# Fitting an antibody to a protein-L-isoaspartate O-methyltransferase

A charged protein surface is awkward to grip: burying a charge is costly unless a partner replaces its water, and nonpolar footholds are scattered. This mostly helical site, on protein-L-isoaspartate O-methyltransferase from the Microgenomates group, combined a cluster of lysines with glutamates and small nonpolar residues. All complexes and binding outcomes described here were computed, not measured.

Target, possibly one domain of the protein: MTTREEMLETIRRYGVVDERVLAVLAGVDRAKFIAKEWKGVAYEDRPIPIGHEQTISQPYTVARMIELLVQSAKFIVQSSKVLEIGTGSGWQTGILAKLFAQVYSVEVIPELAERAGEILGKLKVQNAKLKVGDGKEGWREFAPYDGIICGANAQEAPRAWGDESKGGDEMGEF

Starting antibody Fv: VH: EVQLQESGPGLVKPGGSLSLSCAASGFTFSDYDMSWVRQTPERGLEWVAYIDDDGDTTYAPSTVKGRFTVSRDNAKNTLYLQMNSLTSEDTAVYYCAASDGYWIMIFFYWGQGTLVTVSS VL: DIQMTQSPASLSASVGDRVTITCRASENVYFLLAWYQQKPGKSPKLLVYNADTLQEGVPSRFSGSGSGTDFSLTISSLQPEDFATYYCQHAFSEPVTFGSGTKLEIK

Here is the predicted structure of the unmutated complex.
């Protein structure tokens, strides 16, 4: 059974070097966001089903995307707010809440948003706000954001990237 | 007010068994991971059992694995430790402890401790 | 298992002194380190978690620092009630382990 330490060693071996990102992944327990029947494989570097044809993303992918977000920003973490498109399991949301002052997270699937909200509430995450909504519309009420990140789920990511691509044609497709 | 209260002290002969309980109040017990930590002057503090908030995952270090079994009853706000095949090396003060918040085994709440003596 | 090495094992200081206690982990524990205070006859009390976050109700003269393998607890102006034994503890992996303690005596 893969341990949390082995998960982090795999992520580091694959090239994630930012120690703050690695530390937060160490502290935010992925197993808390996974259904009971899957907890035995929680720390394997692969996506795991969470229902509704969605997955909790591969640990390496989550780590790498967050590393890129942190590296691209010149903003001060204590005052930073970020938008997450695709709450999914809530695990990435919890990691972002440890790194940034405020997280706003949009999930199109109501059941996933509700479950993620329950988990985050139980873990006493206080600086993340969740909304059921179309990721293409973002969350204008709290805009502008210091950074925007998508969940790694391919089936939902194209819709969220579509909105960002329409608003940022000069930047190109991600 | 958060309170954790271990069962009273125990005296047991080597090879014997003892069950400890820890009653919790003043917080939502089912939100917390729970642990047993023991202490002696010679070995200091030693983590000896862990159980997650819903009781699905348990851990015990090699020093007590197979002899100590942790369980919890969230409806009764109670943590348990079953200790079997006890030796004099198990003599210690036993604390129950709660891990709060962001899934880190940091012990935010501790019981008062109960003395377990294993002696002939 | 990750070994936690505290130093010094004991320390005498005067009221008002700045005191620093150190803790070294045998392996990288990132920031997953806590400090506890234990007075004679009492259970441990959390002072600092995640290396540098002060627990609610702990006086601001206490502070923690470090990451990776090297950590410290500082008391900026020692008070008489700070007489106690101090323990570090990593929370990175099973088993979580504690340092052997630093006994702080007030002159």
């Amino acid at each position: 059974m893969t341990t949390r330490e082995e998960m982090l060693e795999t992520i580091r071996r694959y090239g994630v070097v930012d120690e703050r990102v690695l530390a937060v992944l160490a502290g935010v327990d992925r197993a808390k966001f996974i259904a009971k029947e899957w907890k035995g494989v929680a720390y394997e570097d692969r996506p795991i089903p969470i229902g509704h044809e969605q997955t909790i993303s591969q640990p390496y992918t989550v780590a790498r995307m967050i590393e890129l977000l942190v590296q691209s920003a010149k903003f001060i973490v204590q005052s930073s707010k970020v938008l997450e498109i695709g709450t999914g399991s809530g695990w990435q949301t919890g990691i972002l809440a440890k790194l940034f002052a405020q997280v706003y997270s949009v999930e199109v699937i109501p059941e996933l948003a509700e479950r993620a909200g329950e988990i985050l509430g139980k873990l006493k995450v206080q600086n993340a706000k969740l909304k059921v909504g179309d990721g293409k519309e973002g969350w204008r009420e709290f805009a502008p954001y210091d950074g925007i990140i998508c969940g790694a789920n391919a089936q939902e990511a194209p819709r969220a990237w579509g909105d960002e691509s329409k608003g940022g044609d000069e930047m190109g497709e991600f | 007010e958060v309170q954790l209260q271990e069962s009273g002290p125990g005296l047991v002969k080597p090879g014997g068994s003892l069950s400890l309980s820890c009653a919790a109040s003043g917080f939502t017990f089912s939100d917390y991971d729970m642990s047993w930590v023991r202490q002696t002057p010679e070995r200091g503090l030693e983590w000896v059992a862990y159980i997650d908030d819903d009781g699905d995952t348990t851990y015990a270090p090699s020093t007590v694995k197979g002899r100590f079994t942790v369980s919890r009853d969230n409806a009764k706000n109670t943590l348990y430790l079953q200790m079997n095949s006890l030796t004099s090396e198990d003599t210690a003060v036993y604390y129950c402890a709660a891990s709060d918040g962001y899934w880190i085994m940091i012990f935010f709440y501790w019981g008062q401790g109960t003395l377990v003596t294993v002696s002939s | 298992d990750i070994q936690m090495t505290q130093s010094p094992a004991s320390l005498s200081a005067s009221v008002g002194d700045r005191v620093t206690i150190t803790c070294r982990a045998s392996e990288n524990v990132y920031f997953l380190l806590a400090w506890y205070q234990q007075k004679p006859g009492k259970s441990p009390k959390l002072l600092v978690y995640n290396a540098d976050t002060l627990q609610e109700g702990v006086p601001s003269r206490f502070s923690g620092s470090g990451s990776g393998t090297d950590f410290s607890l500082t008391i900026s102006s020692l008070q008489p009630e700070d007489f106690a034994t101090y323990y570090c503890q990593h929370a990175f992996s099973e088993p979580v382990t504690f340092g052997s303690g630093t006994k702080l005596e007030i002159k």

Residues are numbered sequentially along each chain. Initially, heavy-chain aspartates paired with target lysines, the heavy CDR-H3 loop lay against target Gly27 and Lys98, and light-chain side chains covered target Glu5, Leu8, Leu22, Ala23 and Ala26. Each candidate was made from, and compared with, the best design so far, the incumbent.

## Heavy Tyr102→Leu / light Ala91→Val

Heavy Tyr102→Leu / light Ala91→Val came out behind in the prediction. In CDR-H3, the tyrosine had rested on target Lys98 and Val125; leucine kept Lys98 but exchanged Val125 for Val28 and Leu123. Light Val91 gained a backbone hydrogen bond to target Arg4. These reasonable-looking contacts did not explain the loss.

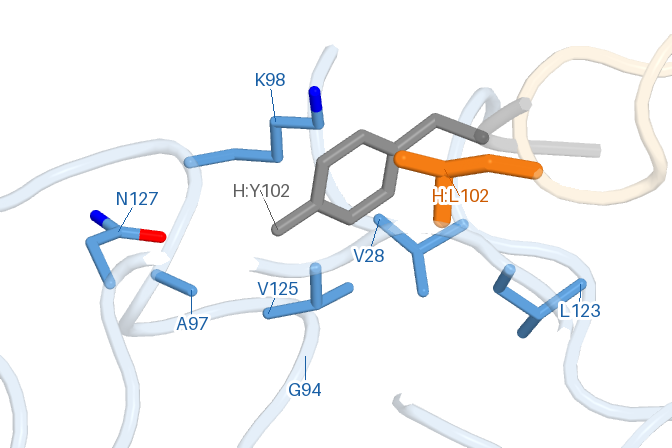
Heavy Tyr102→Leu near target Val28, Lys98, Leu123 and Val125, with the old side chain gray, the new one orange and target residues blue. Throughout, dashed lines are the polar contacts of just the one model drawn; the text goes by what most predictions agree on, which may be fewer bonds.

## Heavy Asp31→Val / Gly101→Leu

Heavy Asp31→Val / Gly101→Leu was a much poorer predicted binder, with no reliable pose. Asp31, in CDR-H1, had lain against target Lys122 and formed a salt bridge with Lys124, which valine cannot do. Gly101 had only grazed target Leu123. Either mutation could have been responsible.

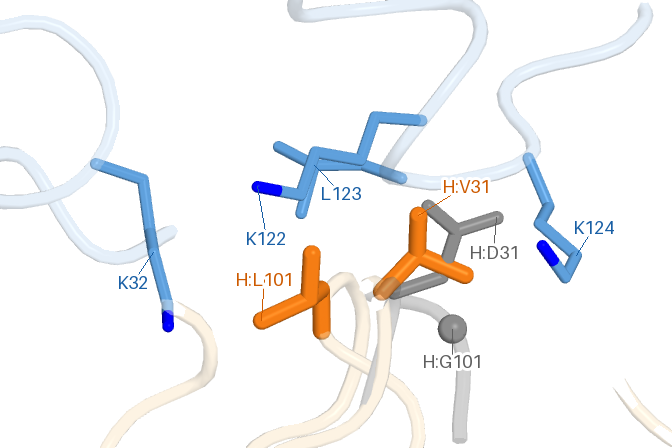
Heavy Asp31→Val / Gly101→Leu, laid onto the incumbent's pose, near target Lys32, Lys122, Leu123 and Lys124.

## Heavy Tyr102→Gly / light Tyr30→His

Heavy Tyr102→Gly / light Tyr30→His was predicted to weaken binding. Glycine gave up the ring's packing on target Lys98 and Val125. In CDR-L1, histidine traded packing on target Leu22 and Ala23 for hydrogen bonds to Arg12 and Glu19, while light Phe31 left target Ala23 and Val24. The new polar contacts apparently did not repay the lost nonpolar ones.

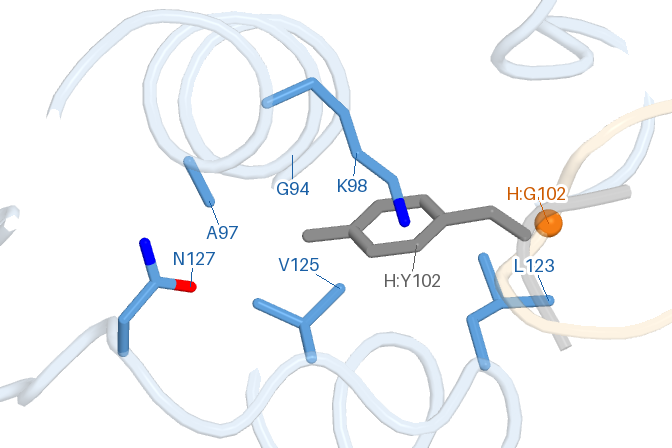
Heavy Tyr102→Gly near target Lys98, Leu123 and Val125.

## Heavy Asp56→Glu / light Phe92→Trp

The prediction was essentially unchanged by heavy Asp56→Glu / light Phe92→Trp. Glutamate preserved the CDR-H2 salt bridge to target Lys36. In CDR-L3, tryptophan retained the backbone hydrogen bond to target Arg4 and the packing on Leu8 and Ala26, though not on Glu5. Similar chemistry gave similar contacts, and the incumbent stayed.

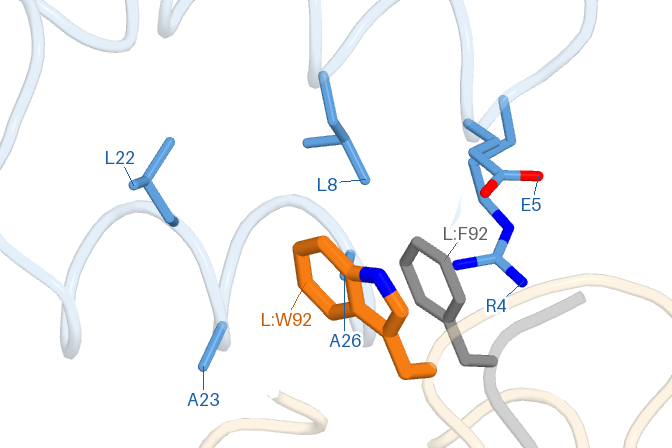
Light Phe92→Trp near target Arg4, Glu5, Leu8 and Ala26.

## Heavy Asp56→Gln / light Phe92→Asn

Heavy Asp56→Gln / light Phe92→Asn brought a large predicted loss, and the complex could not be modelled with confidence. Glutamine removed the charge facing target Lys36, while asparagine put a polar amide where a ring had covered target Leu8 and Ala26. Either change may have mattered.

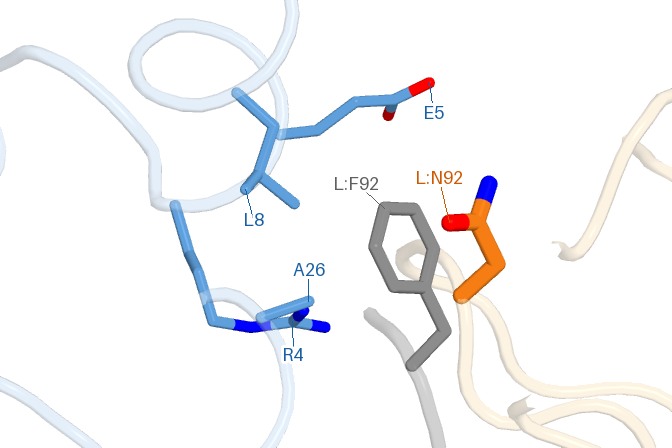
Light Phe92→Asn near target Arg4, Glu5, Leu8 and Ala26.

## Light Ser93→Phe / Glu94→Gln

Light Ser93→Phe / Glu94→Gln made a poorer predicted binder. Phenylalanine added target Leu8 to serine's contact with Glu5, but neighboring light Phe92 lost Glu5, perhaps through crowding. Position 94 only skimmed target Glu5 before and after.

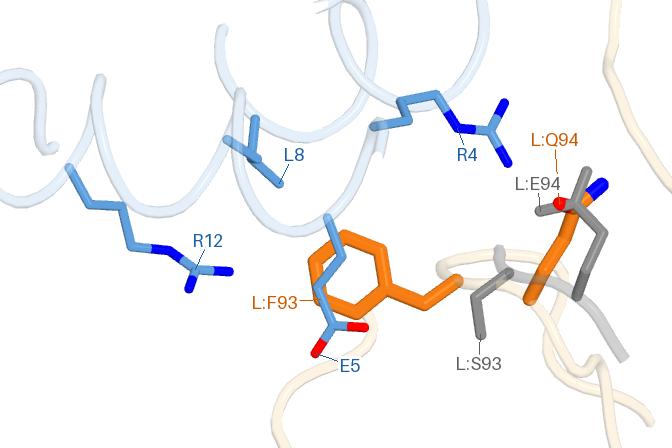
Light Ser93→Phe / Glu94→Gln near target Arg4, Glu5, Leu8 and Arg12.

## Heavy Gly101→Leu / light Asn50→Gln

Heavy Gly101→Leu / light Asn50→Gln came out ahead in the prediction and became the incumbent. Where glycine had offered almost nothing, leucine nestled against target Lys32, Lys122 and Leu123. Lysine's long hydrocarbon stem can make a good partner for such a side chain. Light position 50 had no steady target contact in either form, so leucine was the likelier contributor, though it was not tested alone. This also cast suspicion on heavy Val31 in the earlier pairing.

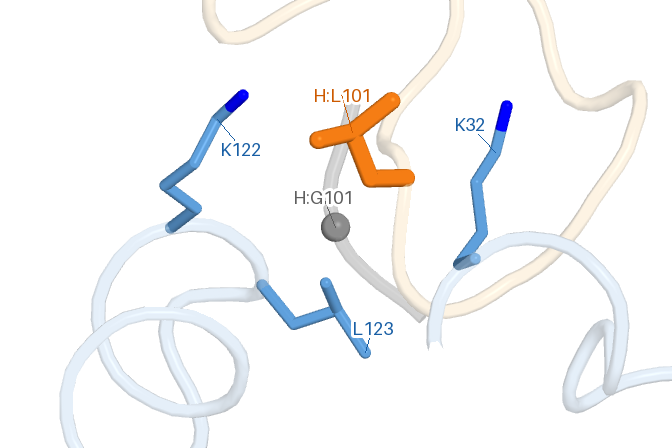
Heavy Gly101→Leu near target Lys32, Lys122 and Leu123, with the old binder laid onto the new pose.

## Heavy Tyr32→Phe / Asp100→Asn

Heavy Tyr32→Phe / Asp100→Asn was predicted to weaken binding sharply, leaving the pose uncertain. The original residues had only brushed target Lys124 and Leu123, respectively, so direct contacts explained little. Losing a hydroxyl and a negative charge near the lysines may have been costly.

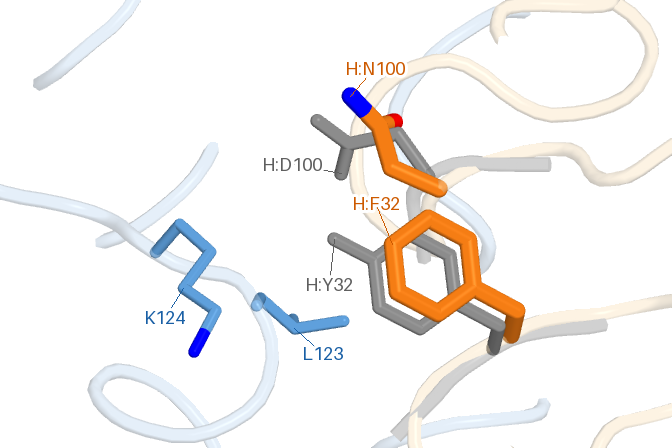
Heavy Tyr32→Phe / Asp100→Asn near target Leu123 and Lys124.

## Heavy Leu101→Pro / Ile104→Gly

Heavy Leu101→Pro / Ile104→Gly fell far behind in the prediction and yielded no trustworthy pose. Besides Leu101's contacts, the pair put at risk Ile104's packing on target Arg4, Gly27 and Asp29, and its main-chain hydrogen bond with Gly27. Rigid proline and flexible glycine could also have reshaped CDR-H3.

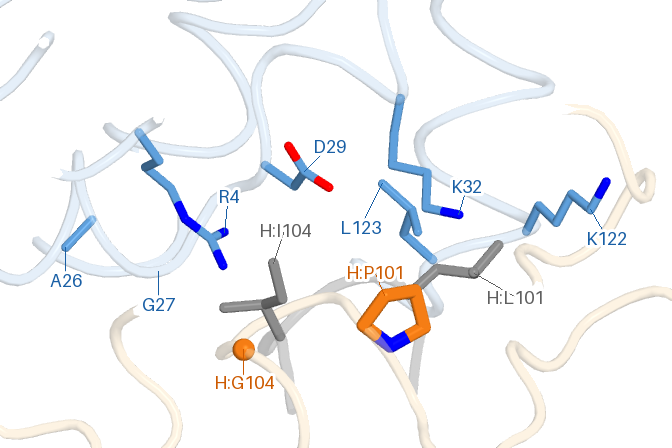
Heavy Leu101→Pro / Ile104→Gly near target Arg4, Gly27, Asp29, Lys32, Lys122 and Leu123.

## Heavy Tyr32→Ile / light Phe31→Ile

A steep predicted loss followed heavy Tyr32→Ile / light Phe31→Ile, with no dependable placement. The tyrosine had sat at the edge of target Lys124, and the phenylalanine on target Ala23. Branched isoleucine may have been a poor substitute for either flat ring.

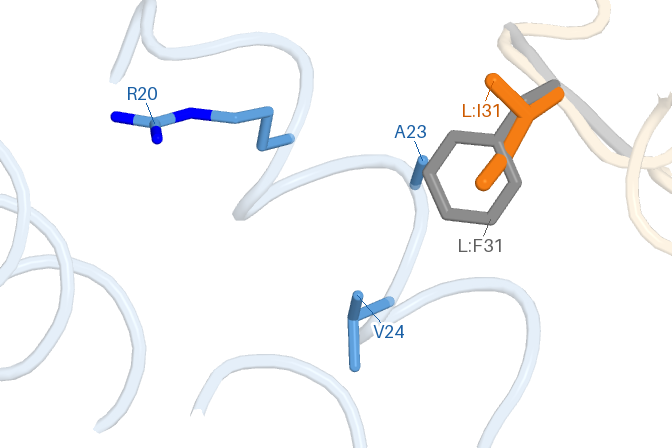
Light Phe31→Ile, laid onto the incumbent's pose, near target Arg20, Ala23 and Val24.

## Heavy Thr57→Asp / light Tyr30→Phe

Heavy Thr57→Asp / light Tyr30→Phe was a far poorer predicted binder, without a convincing pose. Threonine had scarcely reached target Lys39, while tyrosine had covered target Glu19, Leu22 and Ala23. Adding an acid near lysine and keeping the ring both looked harmless, and the contacts left the result unexplained.

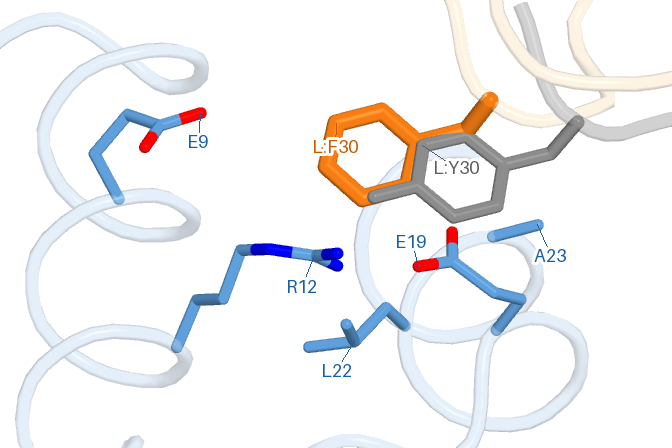
Light Tyr30→Phe near target Arg12, Glu19, Leu22 and Ala23.

## Heavy Asp31→Gly / Tyr102→Arg

Heavy Asp31→Gly / Tyr102→Arg was predicted to strengthen binding and replaced the incumbent. Glycine relinquished Asp31's remaining contact, with target Lys122. Arginine gave up tyrosine's broad packing, including target Val28, Leu123 and Val125, and its hydrogen bond to the target Gly94 backbone. It instead hydrogen-bonded through its own backbone to target Lys98 and lay against Lys124, despite their like charges.

Meanwhile, heavy Tyr32 gained a hydrogen bond and heavy Asp100 a salt bridge to target Lys124. This rearrangement plausibly outweighed the repulsion, although neither mutation could be credited alone.

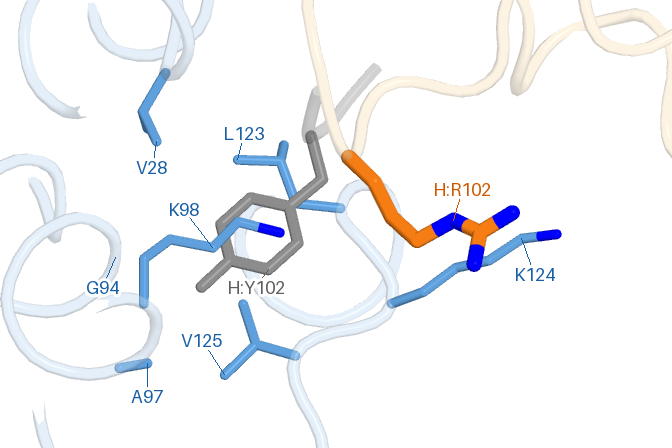
Heavy Tyr102→Arg near target Lys98, Leu123, Lys124 and Val125.

## Light Phe92→Leu / Ser93→Thr

Light Phe92→Leu / Ser93→Thr delivered a predicted gain, and both mutations were carried forward. Leucine kept the backbone hydrogen bond to target Arg4 and the packing on Glu5 but released Leu8 and Ala26. Threonine, like serine, rested on target Glu5. The ring was evidently dispensable here, but the contacts did not reveal why the pair helped.

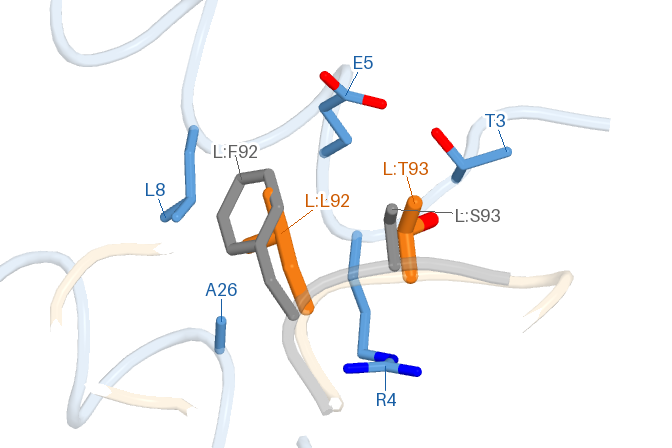
Light Phe92→Leu / Ser93→Thr near target Arg4, Glu5, Leu8 and Ala26.

## Heavy Leu101→Ala / light Leu92→Met

Heavy Leu101→Ala / light Leu92→Met came out far behind in the prediction, with no credible pose. Alanine was probably too short to span target Lys32, Lys122 and Leu123 as leucine had, though flexible methionine beside target Arg4 and Glu5 may have shared the blame.

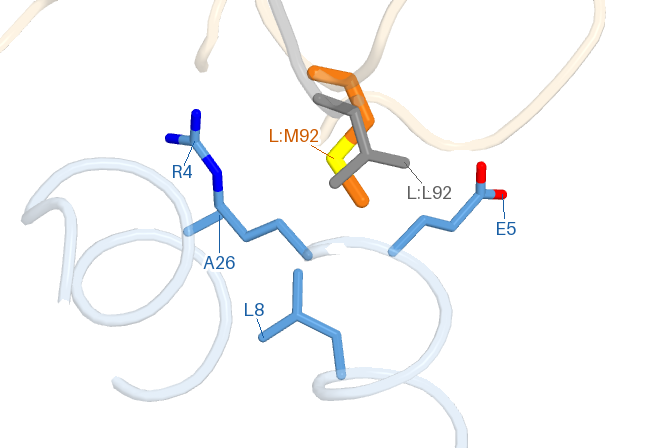
Light Leu92→Met near target Arg4, Glu5, Leu8 and Ala26.

## The resulting design

The best design carried heavy Asp31→Gly / Gly101→Leu / Tyr102→Arg and light Asn50→Gln / Phe92→Leu / Ser93→Thr. It was a far better predicted binder than the start, with a confidently modelled interface.

Final sequence: VH: EVQLQESGPGLVKPGGSLSLSCAASGFTFSGYDMSWVRQTPERGLEWVAYIDDDGDTTYAPSTVKGRFTVSRDNAKNTLYLQMNSLTSEDTAVYYCAASDLRWIMIFFYWGQGTLVTVSS VL: DIQMTQSPASLSASVGDRVTITCRASENVYFLLAWYQQKPGKSPKLLVYQADTLQEGVPSRFSGSGSGTDFSLTISSLQPEDFATYYCQHALTEPVTFGSGTKLEIK

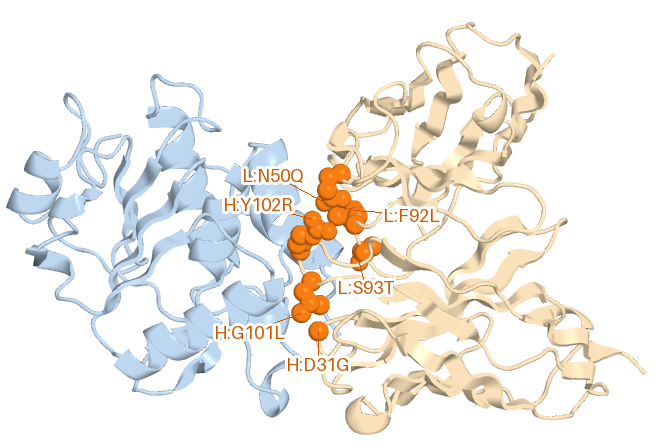
The whole final complex, with the target pale blue, the binder pale orange and side chains that differ from the start as orange spheres.

## What this target wants

The predictions favored meeting the target's lysines with both charge and packing. Acids at heavy 33, 52, 53, 54, 56 and 100 paired with target Lys32, Lys39, Lys122 and Lys124, aided by heavy Tyr32's hydrogen bond. Leucine at heavy 101 packed among the lysines and target Leu123, while bulky heavy Trp103 and Ile104 covered target Gly27. Arginine suited heavy 102, at least alongside heavy Gly31.

On the light chain, the favored design kept Tyr30 and Phe31 over target Ala23, with Leu92 and small Thr93 against target Glu5. Target Arg4 was held by the backbone of light 91 and 92 and a salt bridge from light Glu94.

Changes to avoid, each seen only in paired mutations, were valine at heavy 31, neutralizing heavy 56 or 100, shrinking heavy 101 or 104, replacing heavy Tyr32 or light Tyr30 or Phe31, and placing asparagine at light 92 or phenylalanine at light 93.